# Side-chain variants of a minibinder against Ferrimonas SixA

The target is the phosphohistidine phosphatase SixA from Ferrimonas, or a domain of it: MKLFLMRHGEASFDASTDRQRPLTPLGVTQTQQMAAHLASRIAQLDQVFVSPYLRAQQSWQACEVLLPKAQKIHTLNELVPEACPQTAHDLLLAYMDVQGAETGLVIAHMPLLGYLVSEFVPAEAPPLFATSALAQIELKPTPTLISLQGPSDLALVG

The starting design is a 76-residue minibinder: SRKMTPAEDKKLFDSIMSKIRAGVGQDEIARELKTFLERASPTKTAKRYTAALKVAVKEFIPDSEADFKNELLSMF

Co-folded model of the target and the binder:
Amino acid sequence: MKLFLMRHGEASFDASTDRQRPLTPLGVTQTQQMAAHLASRIAQLDQVFVSPYLRAQQSWQACEVLLPKAQKIHTLNELVPEACPQTAHDLLLAYMDVQGAETGLVIAHMPLLGYLVSEFVPAEAPPLFATSALAQIELKPTPTLISLQGPSDLALVG
Amino acid sequence: SRKMTPAEDKKLFDSIMSKIRAGVGQDEIARELKTFLERASPTKTAKRYTAALKVAVKEFIPDSEADFKNELLSMF
């Protein structure tokens, strides 16, 4: 059982509300680079969980064309930037368990994602996520943080 | 105290989940869910059961049962 946590891509401040801040062109490109990286690490995509904020939705749209077809996509209010990490953790784990999912992807925000890593893996202090960064967590047999990589970690591939 | 024990939490959780998955006993589901939400122990495990029950209501109760589904979701 694998859970991937992604921070939305770089977003513009040219918006009337924070909720409606769109991705920049760089944010789209970096999110696509991280999606291609994710695609090489998974055979299937069972559950996708996305914040209702525009930048998270657009990050999913940028990822979707590069990943295996998602079995189900959820927009969850429990994934907004100031959401309770314990509530989000319990809900995500419930979805994965109830659906018998093997692979899940979460697209959300800082600071929530840092605290989510600590909720899933209590030994880990909350890490920092760059925009478009991707964490891999193995949930079984014991929850383990496998990696946390951002676009800068992959920029030298070219 | 009117709170259940962890063993009672599990027994009631399993009963509700079984009925939801089987699509039977709507009145029993509603009554048992109300009892669980009011009396579950204040443990991390009981909070995880609560999350799983909410997901099960959303995912396993069909949209053709919308009044019942919305009644249950309003309890959370």
């Amino acid at each position: 059982m694998k859970l991937f946590l992604m921070r939305h891509g770089e977003a513009s401040f040219d918006a009337s509300t924070d909720r409606q801040r769109p991705l920049t062109p760089l944010g789209v490109t970096q999110t696509q680079q991280m999606a291609a990286h994710l695609a090489s690490r998974i055979a299937q995509l069972d559950q996708v969980f996305v914040s209702p904020y525009l930048r998270a939705q657009q990050s999913w749209q940028a990822c979707e064309v590069l990943l295996p077809k998602a079995q189900k996509i959820h927009t969850l209010n429990e994934l907004v930037p100031e959401a309770c990490p314990q509530t989000a953790h319990d809900l995500l784990l419930a979805y994965m368990d109830v659906q018998g999912a093997e692979t899940g992807l979460v697209i959300a925000h800082m600071p929530l994602l840092g605290y989510l890593v600590s909720e899933f893996v209590p030994a880990e202090a909350p890490p920092l996520f760059a925009t478009s960064a991707l964490a891999q967590i193995e949930l079984k047999p014991t929850p383990t943080l496998i990696s946390l990589q951002g676009p800068s970690d992959l920029a030298l591939v070219g | 105290s009117r709170k259940m024990t962890p063993a009672e939490d599990k027994k009631l959780f399993d009963s509700i989940m079984s009925k939801i998955r089987a699509g039977v006993g709507q009145d029993e589901i509603a009554r048992e869910l109300k009892t669980f939400l009011e009396r579950a122990s204040p443990t991390k495990t009981a909070k995880r059961y609560t999350a799983a029950l909410k997901v099960a209501v959303k995912e396993f109760i069909p949209d053709s049962e919308a009044d019942f589904k919305n009644e249950l979701l309003s309890m959370f």

The site consists of a helical stretch of the target, from D90 to Q99, and the nearby strand residues K72 and H74. The binder meets it with helix 3. At the start, binder R48 forms a salt bridge with target D90, and binder A51 rests against the same aspartate. Binder V55 sits against target A94, Y95 and V98, and binder F60 also contacts V98. Binder E59 reaches target K72, Y95 and Q99.

Every structure and binding outcome here comes from computation, not measurement. Each design adds mutations to the running best, which is initially the starting design.

## Binder position 48 and the target helix

The R48Y mutation is predicted to help binding. The arginine's salt bridge with target D90 is lost, while the tyrosine lies against target L93 and A94 and forms a hydrogen bond with D97. A ring that covers nonpolar surface and carries a polar tip appears to suit this spot better than a flexible, charged side chain. R48Y is carried forward.

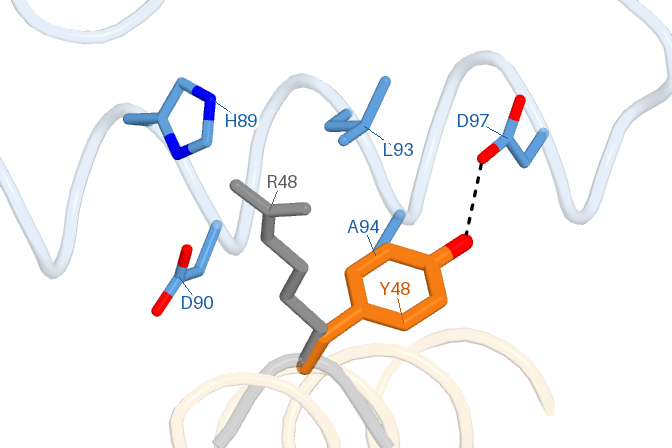
R48Y is shown with the old side chain in gray, the new one in orange, and target H89, D90, L93, A94 and D97 in blue. Throughout, dashed lines are the polar contacts of just the one model drawn; the description keeps to bonds found in a majority of the models.

## The rim beside target Y95

In terms of predicted binding, K58I+E65L is neither a gain nor a loss relative to the running best. Binder position 58, on helix 3, only grazes target Y95 as either lysine or isoleucine. Position 65 lies in a binder loop and makes no lasting contact with the target in either form. Neither mutation is kept.

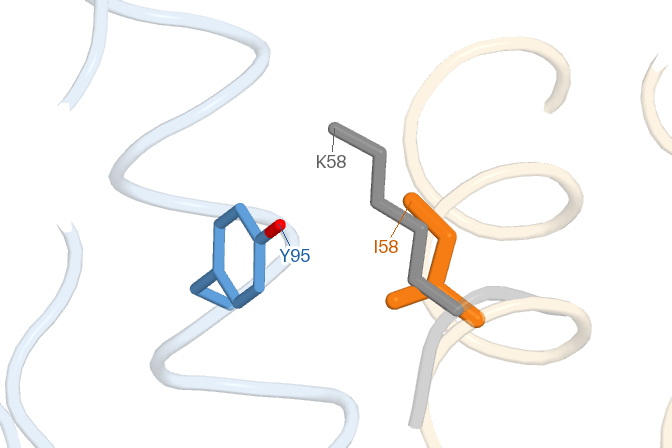
K58I is shown beside target Y95.

For K58I alone, the computed effect is inconsequential. Contact with target Y95 again stays marginal, which suggests that a hydrophobic side chain has little to bury here. The running best still carries only R48Y.

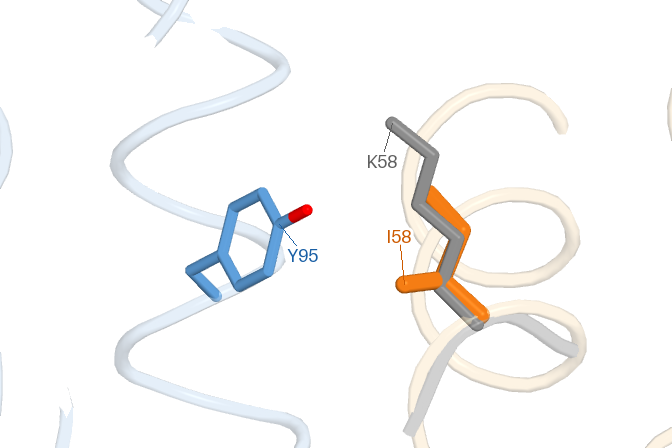
The single mutation K58I is shown with target Y95.

## Helix 3 against target A94 and V98

The A52M+F60L pair is predicted to help greatly. Binder A52 only brushes target A94 and V98, whereas methionine settles against both, and leucine at position 60 preserves the phenylalanine's contact with V98. Binder Y48 also gains contact with target D90 and hydrogen bonds to the backbone of L93 and A94. The methionine plausibly fills space that alanine leaves open, although its contribution cannot be separated from the leucine's. Both mutations join the running best.

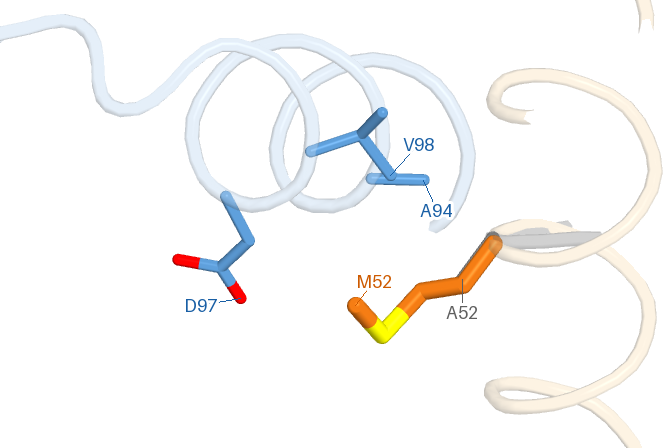
A52M is shown with target A94, D97 and V98.

For modelled binding, Y48N+M52L is a large step backward from the running best. The variant cannot be placed reliably on the target, so its contacts are unknown. Asparagine is probably too short to span target D90 to D97 as the tyrosine does, and branched leucine may fit A94 and V98 less well than methionine. The pair is dropped.

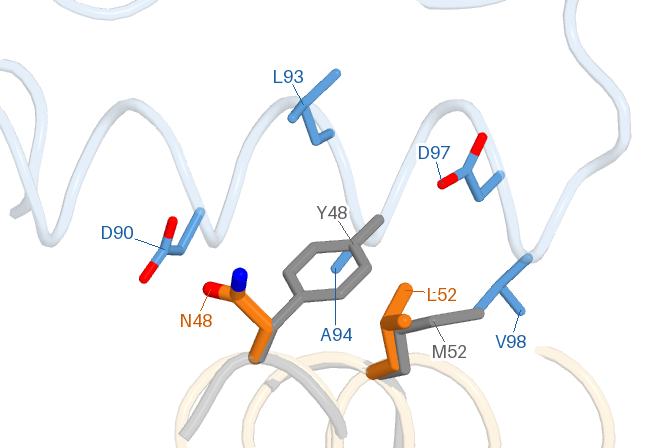
Y48N+M52L is laid onto the earlier design's pose, beside target D90, L93, A94, D97 and V98.

## Helix 3 against target K72 and Y95

The E59H design is computed to be strongly detrimental to binding. In the running best, the glutamate forms a salt bridge with target K72, lies along Y95 and hydrogen-bonds to Q99. With histidine, no dependable binding arrangement emerges. This mutation stands alone, so the loss traces to binder position 59, probably because histidine lacks the negative charge that complements the lysine. E59 is retained.

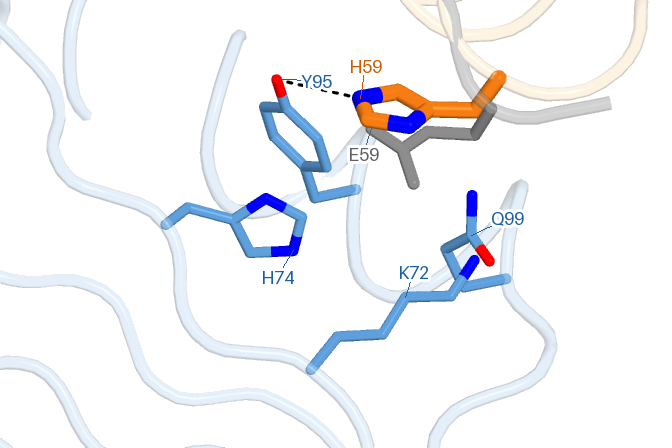
E59H is shown with target K72, H74, Y95 and Q99.

The V55M+E59R pair is expected to hurt binding badly, and the binder's placement is again uncertain. Arginine would bring a positive charge toward target K72, while methionine may crowd the space that valine occupies against target A94, Y95 and V98. Either could account for the loss, and neither is kept.

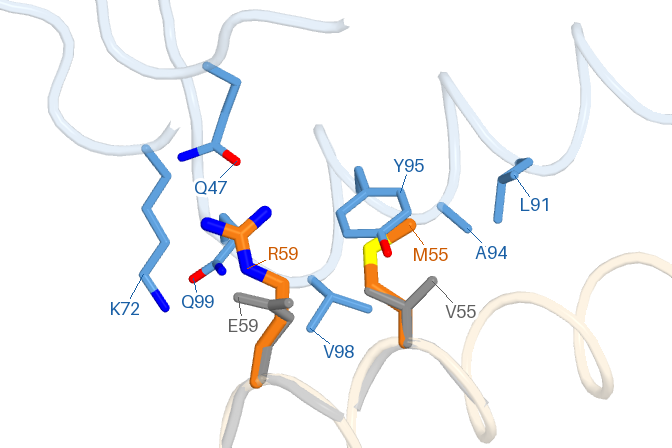
V55M+E59R is laid onto the earlier design's pose, with target residues including K72, L91, A94, Y95, V98 and Q99.

## The face along target D90 to V98

In predicted binding, A51G+M52I falls far behind the running best. Binder A51 lightly touches target D90 and A94, and glycine keeps only the touch on A94. Isoleucine still contacts target A94 and V98, and binder A56 closes onto V98, but binder Y48 loses its contact with D90 and its hydrogen bonds to the target backbone. Glycine and β-branched isoleucine both favor helices less than the residues they replace, so the pair may alter how helix 3 sits. It is set aside.

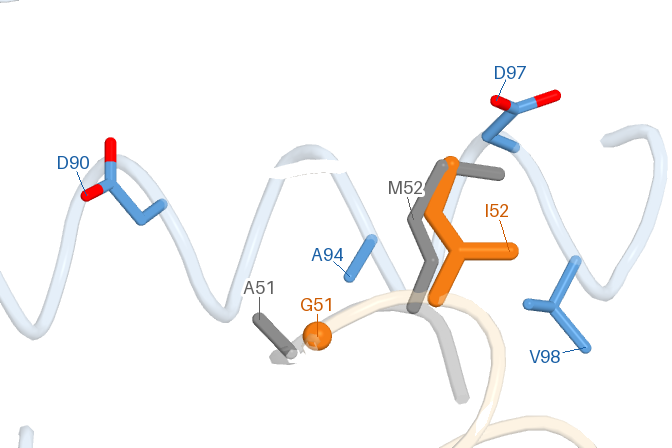
A51G+M52I is shown with target D90, A94, D97 and V98.

For A56E, the computed verdict is severely detrimental. The alanine, on binder helix 3, makes only glancing contact with target V98, yet the glutamate variant has no well-defined position on the target. A likely explanation is that a larger, charged group cannot be accommodated beside this nonpolar valine, with acidic target D97 nearby. Light contact therefore need not mean that a position is free to vary. A56 stays.

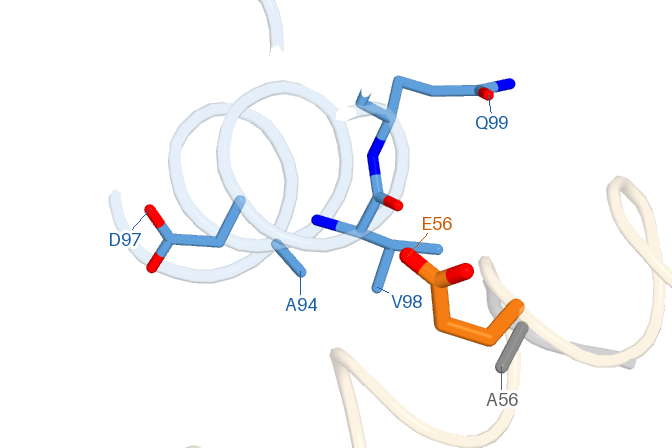
A56E is laid onto the earlier design's pose, near target A94, D97, V98 and Q99.

The Y48F+M52W pair is predicted to hurt considerably. Phenylalanine still meets target D90 and L93, but it loses A94 and, having no hydroxyl, all of the tyrosine's hydrogen bonds. Tryptophan lies against target D97 and V98, where methionine covers A94 and V98. Binder R21, on helix 1, also loses the hydrogen bond it makes to the backbone of target V98 in the running best. The missing hydroxyl and the added bulk may both contribute, and the running best is unchanged.

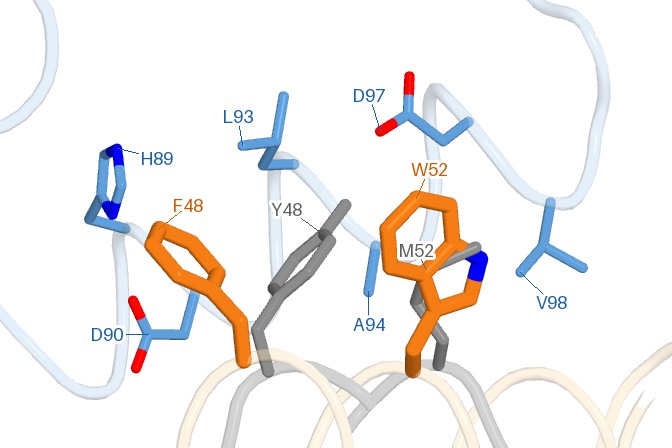
Y48F+M52W is shown with target H89, D90, L93, A94, D97 and V98.

## The surface around target Y95 and V98

In terms of expected binding, R21H+V55I is a major step backward. Histidine only skims target V98 and does not reproduce the arginine's hydrogen bond to its backbone. Isoleucine keeps the valine's contacts and adds target L91, while binder Y48 loses contact with target D90. The loss could reflect the shorter reach from helix 1, extra bulk at binder position 55, or both. Neither mutation is adopted.

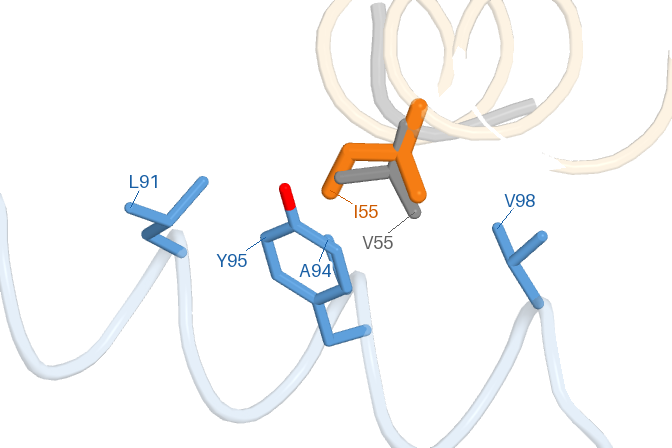
V55I is shown with target L91, A94, Y95 and V98.

The E59M+L60M design is predicted to bind far more weakly. Methionine at binder position 59 lies against target K72, H74 and Y95, but the salt bridge and the hydrogen bond to Q99 are gone. At position 60, the leucine's firm contact with target V98 becomes marginal. Binder R21 and Y48 also lose their hydrogen bonds to the backbone of target V98 and A94, respectively. Nonpolar contact seems a poor substitute for the charge pair, though either mutation may be responsible. Both are discarded.

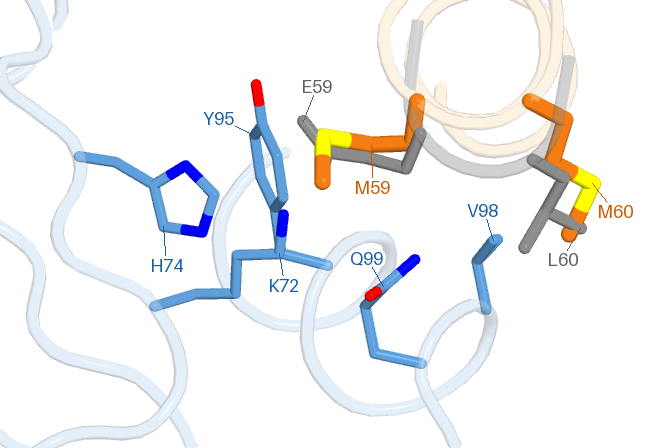
E59M+L60M is shown with target K72, H74, Y95, V98 and Q99.

The Y48F+V55R pair sharply hurts modelled binding, and no trustworthy complex is obtained. Arginine would push a long, charged side chain into the largely nonpolar patch of target A94, Y95 and V98, while phenylalanine again removes the hydroxyl at binder position 48. These explanations rest on the earlier structure alone. Y48 and V55 remain.

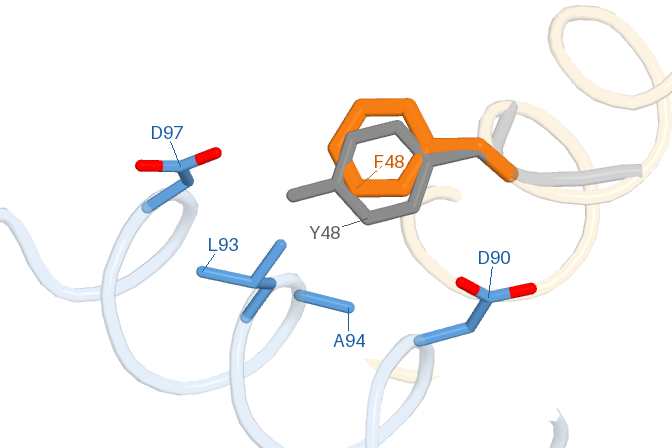
Y48F is laid onto the earlier design's pose, beside target D90, L93, A94 and D97.

Relative to the running best, E59Q+L60V is a large loss in predicted binding. Glutamine stays against target Y95 and hydrogen-bonds to K72, but it forms neither the salt bridge nor the bond to Q99. The shorter valine scarcely reaches target V98. The result is consistent with a need for charge at binder position 59 and close packing at 60, without isolating either. The pair is not kept.

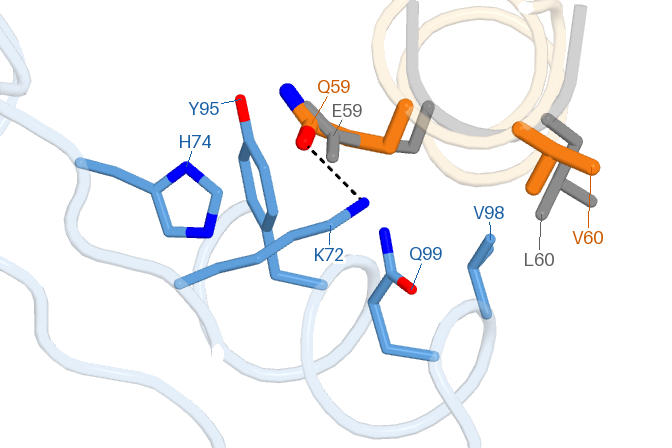
E59Q+L60V is shown with target K72, H74, Y95, V98 and Q99.

## Binder position 51 and target D90

For K44R+A51L, the computed verdict is beneficial. Binder position 44, on helix 3, has no persistent target contact as lysine or arginine. At position 51, the alanine's light touch gives way to leucine nestled against target D90, L91 and A94. Binder M52 gains contact with target D97 and binder A56 with target V98, although binder Y48 loses D90. Better nonpolar filling by leucine is the likelier cause, but it is not tested separately. Both mutations are carried forward.

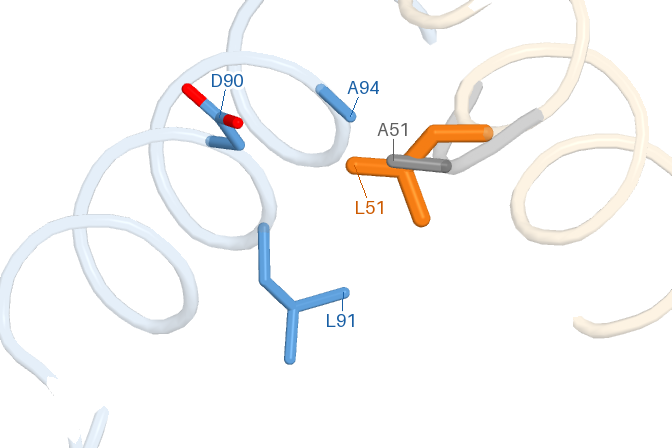
A51L is shown with target D90, L91 and A94.

The L51K+K58R pair is predicted to hurt a great deal. Lysine keeps contact with target D90 but forms no salt bridge to it, and it gives up L91 and A94. Binder A56 also loses its close contact with target V98. Arginine at binder position 58 remains at the fringe of target Y95, like lysine and isoleucine before it, so lost packing at position 51 is the more plausible explanation. The running best stands.

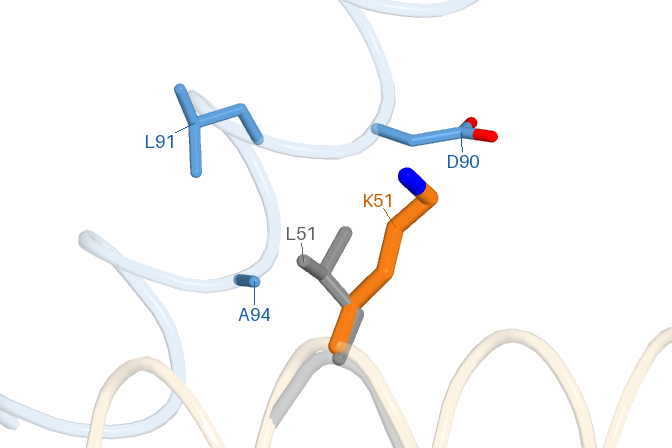
L51K is shown with target D90, L91 and A94.

## The whole interface

The best design overall carries K44R+R48Y+A51L+A52M+F60L. Its interface is modelled with confidence, and it is predicted to bind far better than the starting design.

Its sequence is: SRKMTPAEDKKLFDSIMSKIRAGVGQDEIARELKTFLERASPTRTAKYYTLMLKVAVKELIPDSEADFKNELLSMF

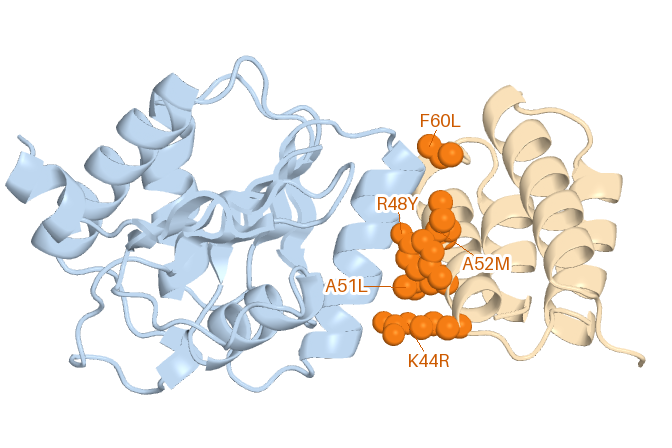
The final complex is shown with the target in pale blue, the binder in pale orange, and the side chains that differ from the start as orange spheres.

The predictions favor a binder helix that lays medium-sized nonpolar side chains along the target helix. Binder L51 covers target D90, L91 and A94, while binder M52 spans A94, D97 and V98. Binder V55 fits against target A94, Y95 and V98, and a small A56 and an aliphatic L60 on the binder complete the packing around V98.

Around this core, the predictions favor specific polar partners. Binder position 48 suits a tyrosine, with its ring against the target helix and hydrogen bonds to target D97 and the nearby backbone. Position 59 suits a glutamate facing target K72 and Q99, and position 21 an arginine that reaches the backbone of target V98. Binder positions 58 and 65 appear to offer little from hydrophobic substitution.

The changes to avoid are removing the negative charge at binder position 59, placing charge at 51, 55 or 56, and giving up the tyrosine at 48. Designs with glycine at 51, branched or very bulky residues at 52, larger residues at 55, or methionine or valine at 60 are also predicted to bind poorly. Most of these preferences come from paired mutations, so the firmest are those tested singly: tyrosine over arginine at 48, alanine over glutamate at 56, and glutamate over histidine at 59.